Q: The target is an NTP pyrophosphohydrolase MazG-like domain-containing protein from Bacillota.

Target sequence: MESYSLKEIQVHIKQTEYRPKDKQASFLKLVEEVGELSEAIRKDSRMTETKSIKGTIEEELYDVLYYVLVLANQYGIDMEEAMRLKEEIKQQKMAKRKVEDERKKLEDSST

Starting binder: GPLSHRDLDPETRREIMAFQAPLLRALIRIARENGRPDIEAEAREALRELEGDPDIDVFDMFDLIKRIARRLRRAQ

Modelled complex:
Amino acid sequence: MESYSLKEIQVHIKQTEYRPKDKQASFLKLVEEVGELSEAIRKDSRMTETKSIKGTIEEELYDVLYYVLVLANQYGIDMEEAMRLKEEIKQQKMAKRKVEDERKKLEDSST
Amino acid sequence: GPLSHRDLDPETRREIMAFQAPLLRALIRIARENGRPDIEAEAREALRELEGDPDIDVFDMFDLIKRIARRLRRAQ
């Protein structure tokens, strides 16, 4: 396993930790991990060749992601699907703006 | 190197504070629903401080938010 898709990560987390009725506890844990990340960022605490991952930005970023995916699993959300749908909306907005920009150019070039 | 509150430009600080406010409102709601008026009062005071001080240290506020969330989770 040299590369993990987001779906594979969600499956792995579900196989090792799945408590579908504990949504509130998972949300509170996510909030805690954001606080831990904030502290690590303030201290600029980084993992090095001689320093463990503990208390580092690397660890806290992973912990935030972990609990995001725990919540996604508890809500039955496929995050790759959610990302695809969100990207589709973004592309539609960009296409709409392009059409409006072209219309304005035609209006401005009228004599 | 280490970041301090003063290293952040004013717009970044405002964006962080706008992120923190909904977290505190959620903690207030959860505390109320779980019958913890002591934690609810602490979260309401934190929100009051956040809204009343545009120069509040956002890193100190994240630490406070973390502590409140941890207390609520452990009270579950």

A: Every structure and outcome here is a computed prediction, unconfirmed by experiment.

Q: The first round mutates the binder with F19W, N34D and K66R. F19 grazes target V34, N34 hydrogen-bonds to target Q24, and K66 lies along target E32, G35 and E36, forming salt bridges with E36 and E39. Would these tighten or loosen the predicted grip?

A: Loosen it greatly, so the start remains the running best. The variant cannot be placed reliably on the target, and no single mutation can be blamed.

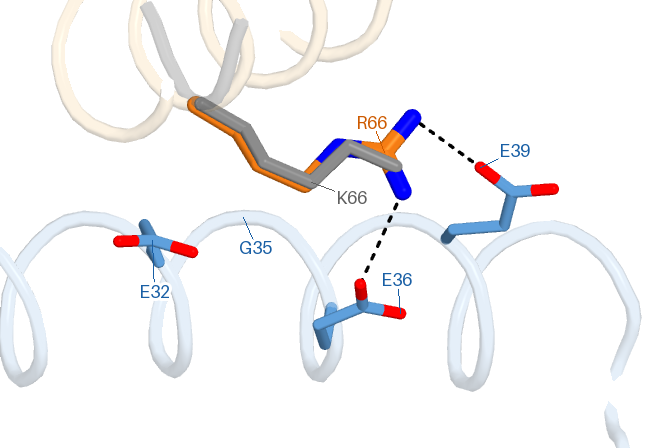
K66R beside target E32, G35, E36 and E39, with the old side chain gray, the new one orange and target residues blue. Each close-up shows one of several predicted models, with close polar atoms joined by dashes; a bond that most other predictions lack is treated as absent in the text.

Q: Binder E33, in helix 1, brushes target Q24. What verdict would you give E33V?

A: Unfavourable; predicted binding goes down. The bound arrangement becomes uncertain. Valine may suit this polar neighbour poorly, and it is also a weaker helix former.

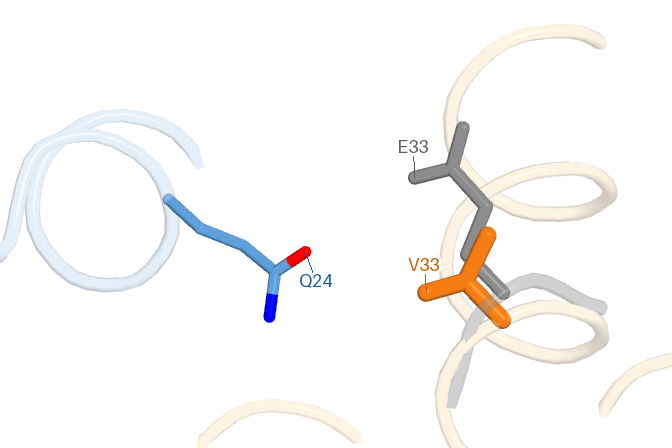
E33V near target Q24.

Q: Binder G1 makes a backbone hydrogen bond to target D44, P2 rests on target K43, and A69 meets target V31. With G1F, P2K and A69D, does the binder hold on any differently?

A: Yes, it is predicted to lose much of its hold, with no dependable placement. A charge against greasy V31 is a plausible culprit, though untested alone.

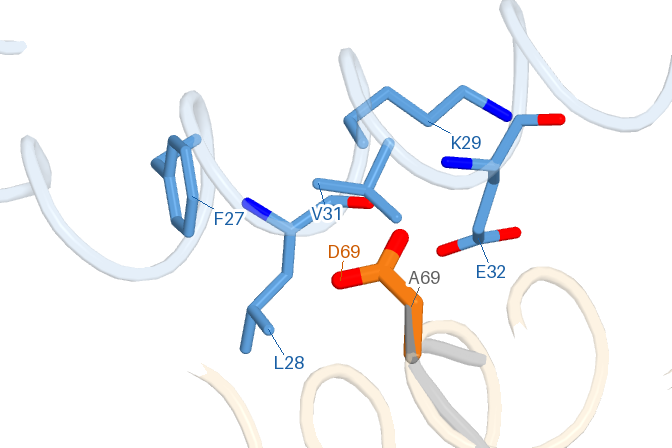
A69D, laid onto the earlier design's pose, with target F27, L28, K29, V31 and E32.

Q: Binder N34 bonds to target Q24, F59 covers target S38 and R42, and R73 lies over target L28 and K29 while pairing with E32. Would N34S, F59Y and R73N tighten or loosen the grip?

A: Loosen it, by prediction. The geometry is unresolved, but the shorter side chains at 34 and 73 may fall short of their partners, and asparagine cannot form a salt bridge.

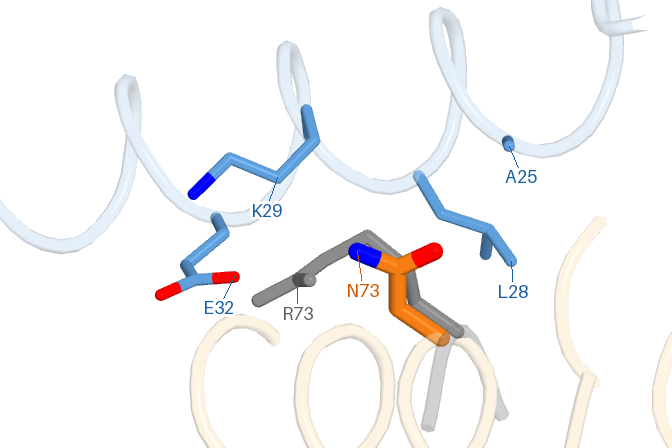
R73N with target A25, L28, K29 and E32.

Q: What is the verdict on G1N, A26I and F62H? Binder G1 bonds to target D44, A26 touches target F27, and F62 sits against target V34 and S38.

A: Unfavourable; expected binding falls. No trustworthy complex emerges. Isoleucine could crowd F27, or histidine could be too polar for V34.

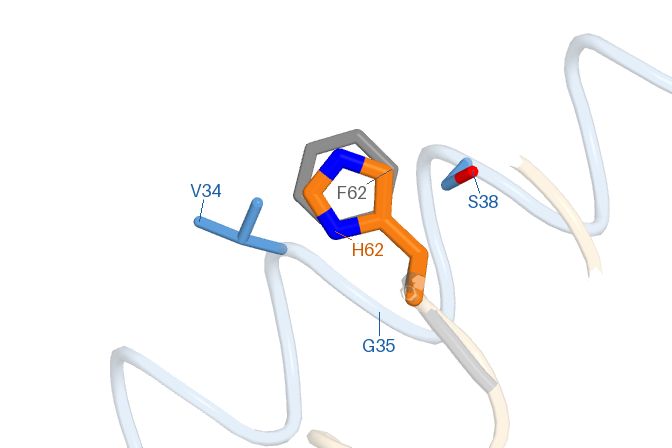
F62H with target V34, G35 and S38.

Q: If we swap in G1H alone, at the binder residue bonded to target D44, does the hold change?

A: Not really; it is predicted to be about the same, and the start stays. H1 finds no lasting partner, while binder Q76 settles against target Q24. The D44 bond seems dispensable.

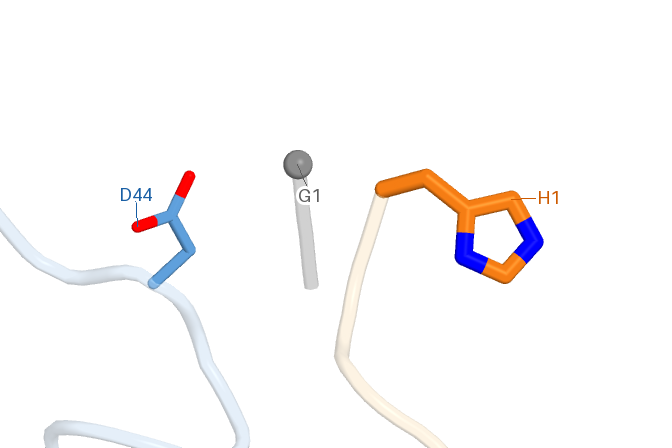
G1H near target D44.

Q: Binder D9 and P10 have no regular contact with the target, and the terminal Q76 hydrogen-bonds to target Q24. Would D9P, P10L and Q76L tighten or loosen the grip?

A: Tighten it, in the prediction, making this the running best. L76 nestles against target Q24, A25 and L28, and binder E33 gains a hydrogen bond to Q24. P9 and L10 stay off the interface. The added hydrophobic contact is a likely contributor, though the mutations are not separated.

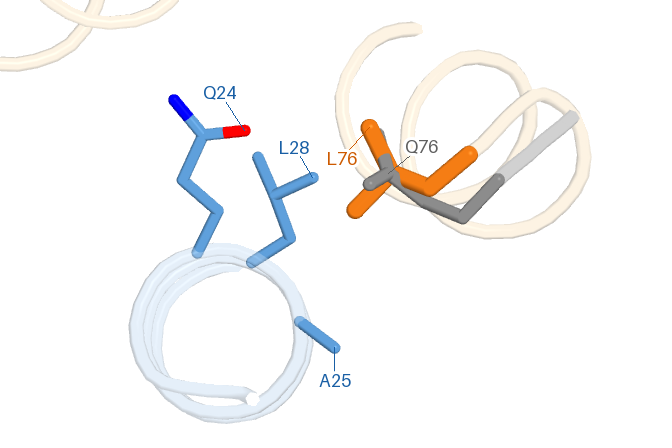
Q76L with target Q24, A25 and L28.

Q: In this design, binder L3 touches target I41, I30 meets target F27 and L28, and D57 has no settled partner. How do you rate L3Q, I30L and D57N?

A: Unfavourable; predicted binding drops. Q3 makes a backbone hydrogen bond with target R42, and L30 touches target Q24, F27 and L28. However, the I41 contact and binder E33's bond to Q24 disappear, which may outweigh those gains.

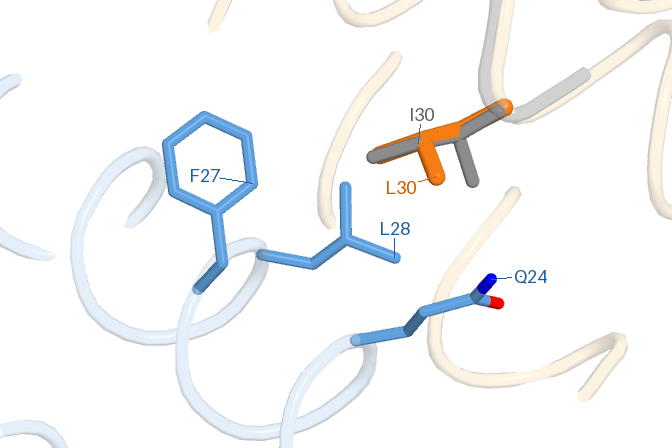
I30L with target Q24, F27 and L28.

Q: Binder L27, in helix 1, just reaches target L28. Does the L27I variant hold on any differently?

A: Yes, it is predicted to hold on better and becomes the running best. I27 lightly touches target L28 and V31, while binder L76 slips off L28. These contacts hardly explain the gain; the branched side chain may seat the helix better.

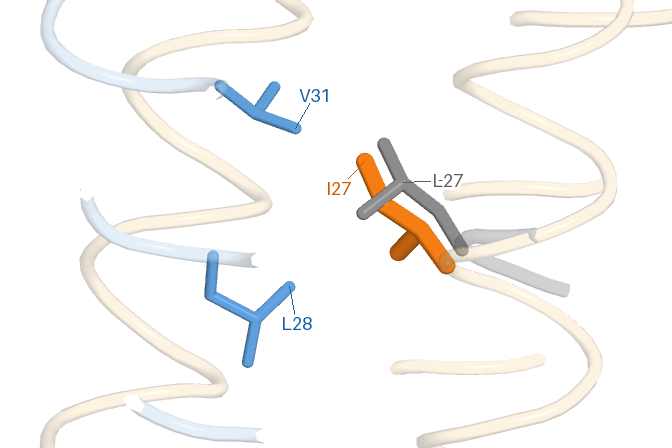
L27I with target L28 and V31.

Q: Binder L3 lies against target R42, with a bond between their backbones. In helix 3, I65 skims target V31, A69 rests against it, and L72 covers target L28. Would L3F, I65L, A69L and L72G tighten or loosen the grip?

A: Loosen it sharply, with no reliable binding position predicted. Leucine may overfill position 69, while glycine at 72 removes hydrophobic cover and could weaken the helix.

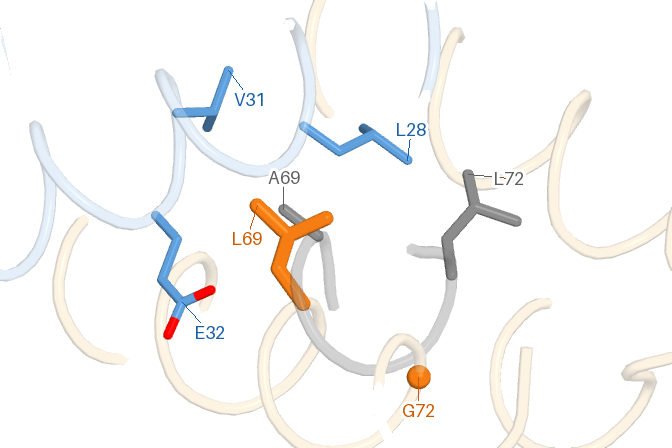
A69L and L72G with target L28, V31 and E32.

Q: Binder P2 now only brushes target R42 and K43. What verdict would you give P2D?

A: Neutral; predicted binding is flat, and the mutation is not kept. D2 brushes the same residues without forming a salt bridge. Binder L76 regains target L28. Near target E39, binder K66 loses its salt bridge but D63's repulsion also goes, so the changes may cancel.

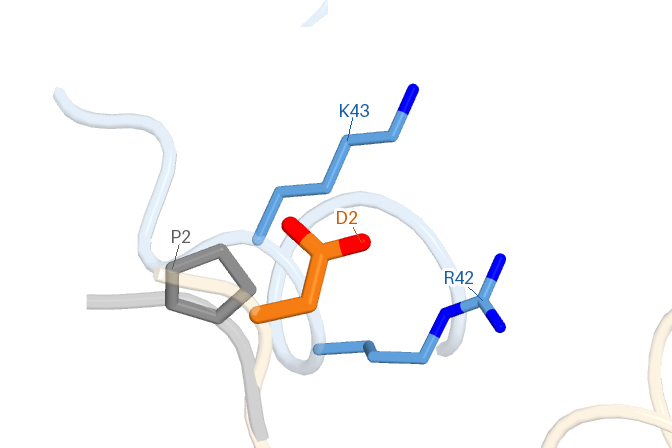
P2D with target R42 and K43.

Q: Binder G1 grazes target R42 and D44, E33 and N34 both bond to target Q24, and R70 pairs with target E32 and E36. With G1I, E33K, N34H and R70K, does the hold change?

A: Yes, the modelled hold is far weaker. I1 skims D44 and H34 keeps the Q24 bond, but K33 loses it. K70 touches E32 without either salt bridge, perhaps because lysine lacks arginine's reach and broad charged tip. New bridges from binder D57 and D60 to target R42 do not rescue it.

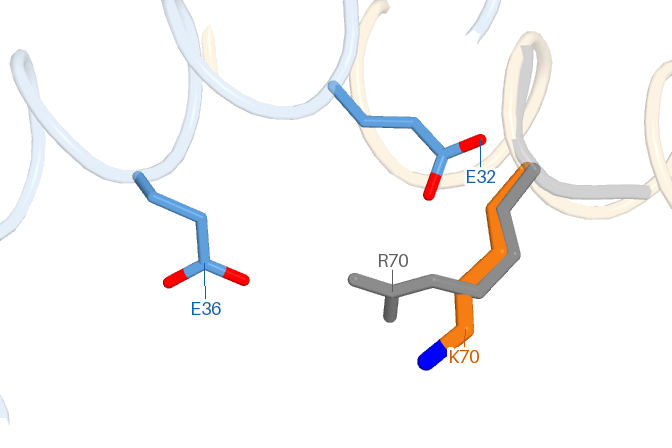
R70K with target E32 and E36.

Q: Binder G1 and P2 lightly touch the target around R42, P22 has no stable contact, and A26 meets target F27. Would G1H, P2D, P22G and A26G tighten or loosen the grip?

A: Tighten it, according to the prediction, and this becomes the running best. D2 lies against R42, H1 grazes it, G22 stays clear, and G26 only skims F27. Target E39 loses both its bridge to binder K66 and its repulsion with D63. G1H and P2D were each neutral alone, so the glycines may help by letting helix 1 adjust, or the combination may matter.

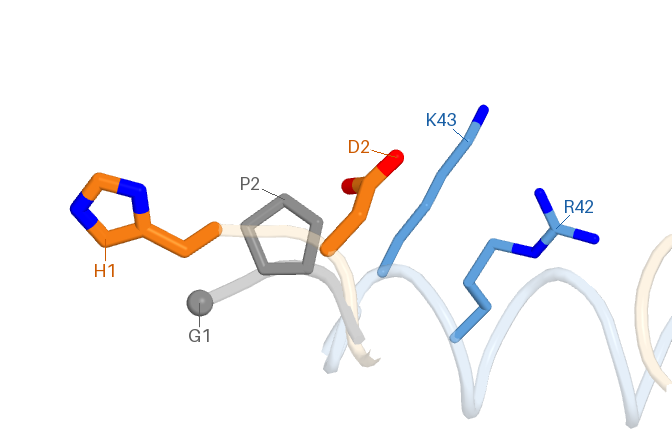
P2D and G1H with target R42 and K43.

Q: Binder D2 touches target R42, I30 meets target Q24, F27 and L28, and F62 covers target V34 and S38. R73 spans target A25, L28 and K29 and pairs with E32. What is the verdict on D2A, I30V, F62Y and R73E?

A: Very unfavourable; computed binding falls steeply. A2 only brushes R42 and K43, V30 loses L28, and Y62 keeps the same partners. E73 stays in place but gives up the E32 bridge. Putting an acid beside that acid probably contributes.

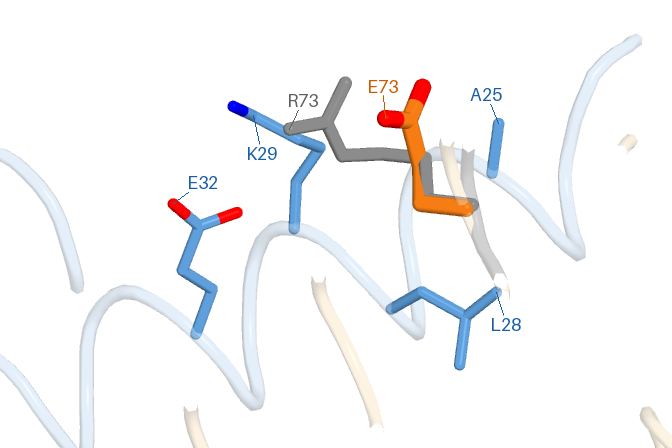
R73E with target A25, L28, K29 and E32.

Q: Binder I30 sits against target Q24, F27 and L28, D57 is free, and K66 runs along target E32 and G35 to pair with E36. Do I30Q, D57N and K66H change the hold?

A: Yes, it is expected to be much poorer, and the placement is uncertain. Glutamine brings polarity to a hydrophobic patch, and the mostly uncharged histidine is a poor partner for E36; either could matter.

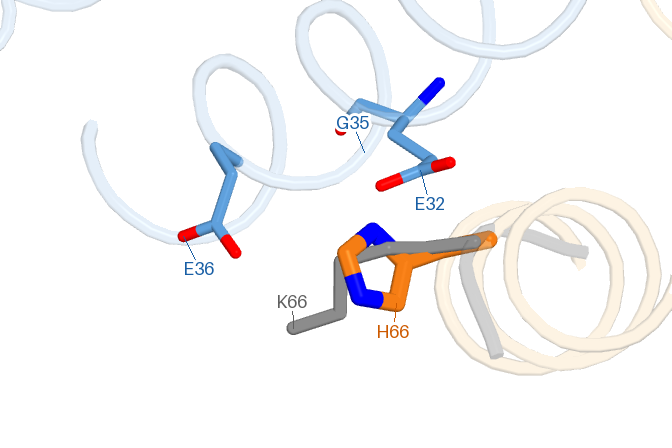
K66H with target E32, G35 and E36.

Q: Binder F59, in helix 3, leans on target R42. Would F59R tighten or loosen the grip?

A: Loosen it greatly, by prediction. R59 still touches R42, but binder L3 loses both its packing and its backbone bond there, although K66 regains target E39. A positive charge beside R42 probably disturbs a site that the neutral ring suits.

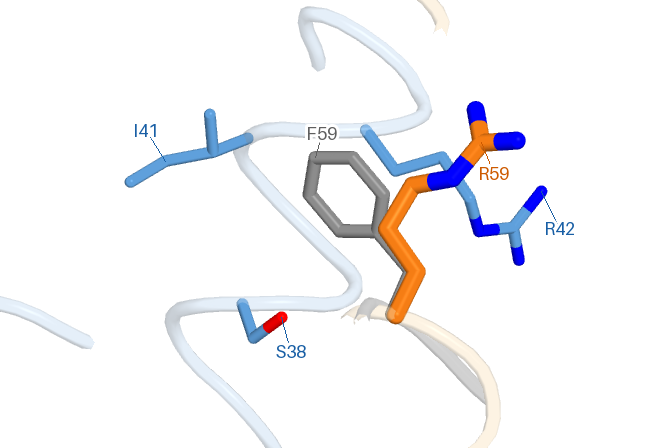
F59R with target S38, I41 and R42.

Q: Binder I27 lightly touches target L28 and V31. What verdict would you give I27F?

A: Very unfavourable; predicted binding goes far down. The ring presses more fully on L28 and V31, and binder K66 and D63 return to target E39. But binder I30 loses target L28, N34 its bond to target Q24, and L3 its packing against target R42. The bulk seems to lever other contacts apart.

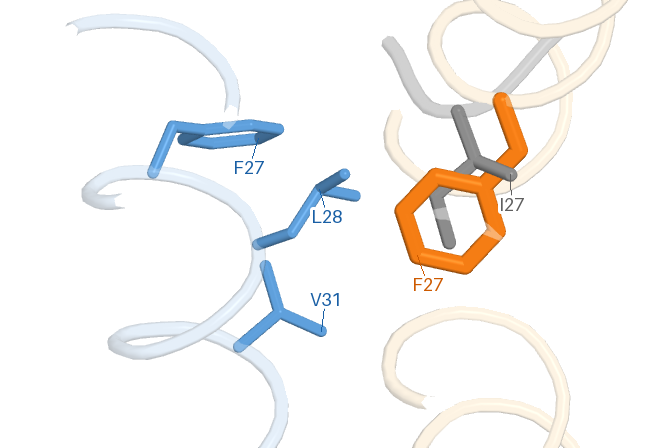
I27F with target F27, L28 and V31.

Q: Binder D60 pairs with target R42, A69 meets target V31, and R73 spans target A25, L28 and K29 while bridging to E32. With D60K, A69E and R73K, is the hold any different?

A: Yes, it is predicted to be far weaker, with no credible bound arrangement. K60 would set like charges together at R42, and E69 would put an acid against V31, but neither is isolated.

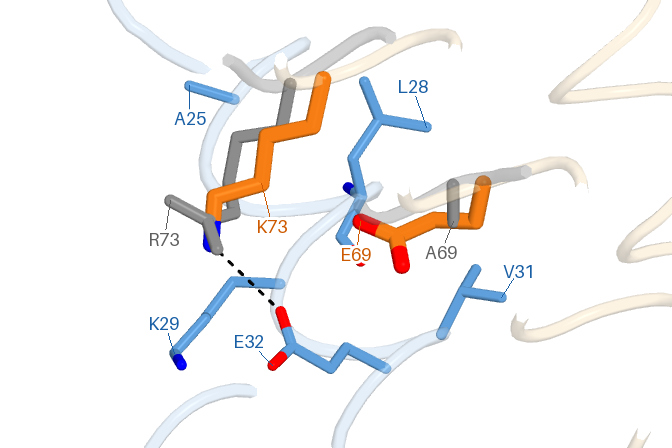
R73K and A69E with target A25, L28, K29, V31 and E32.

Q: Which design is best overall?

A: The one carrying G1H, P2D, D9P, P10L, P22G, A26G, L27I and Q76L. It is predicted to bind far better than the start, with a confidently modelled interface.

Final binder: HDLSHRDLPLETRREIMAFQAGLLRGIIRIARENGRPDIEAEAREALRELEGDPDIDVFDMFDLIKRIARRLRRAL

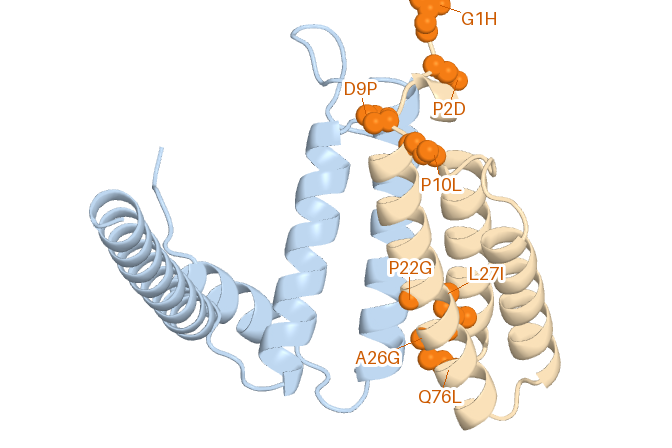
The final complex, with the target pale blue, the binder pale orange and side chains that differ from the start as orange spheres.

Q: What does this target want from a binder?

A: The predictions favor closely fitted nonpolar side chains along target F27, L28, V31 and V34, supplied by binder L23, I30, F62, A69 and L72, with L76 over target A25. Fit appears to count for more than bulk: at binder position 27, isoleucine beats leucine, and phenylalanine does far worse.

They also favor complementary polar groups around that strip. Binder E33 and N34 hydrogen-bond to target Q24, and the long, positive K66, R70 and R73 engage target E32 and E36. Target R42 takes binder L3's backbone, the neutral ring of F59 and the acid of D60.

Avoid a positive charge at binder position 59 and valine at 33. Variants that enlarge or charge A69, or replace K66, R70 or R73, also fare poorly, though always alongside other mutations. The bonds to target D44 and E39 appear expendable.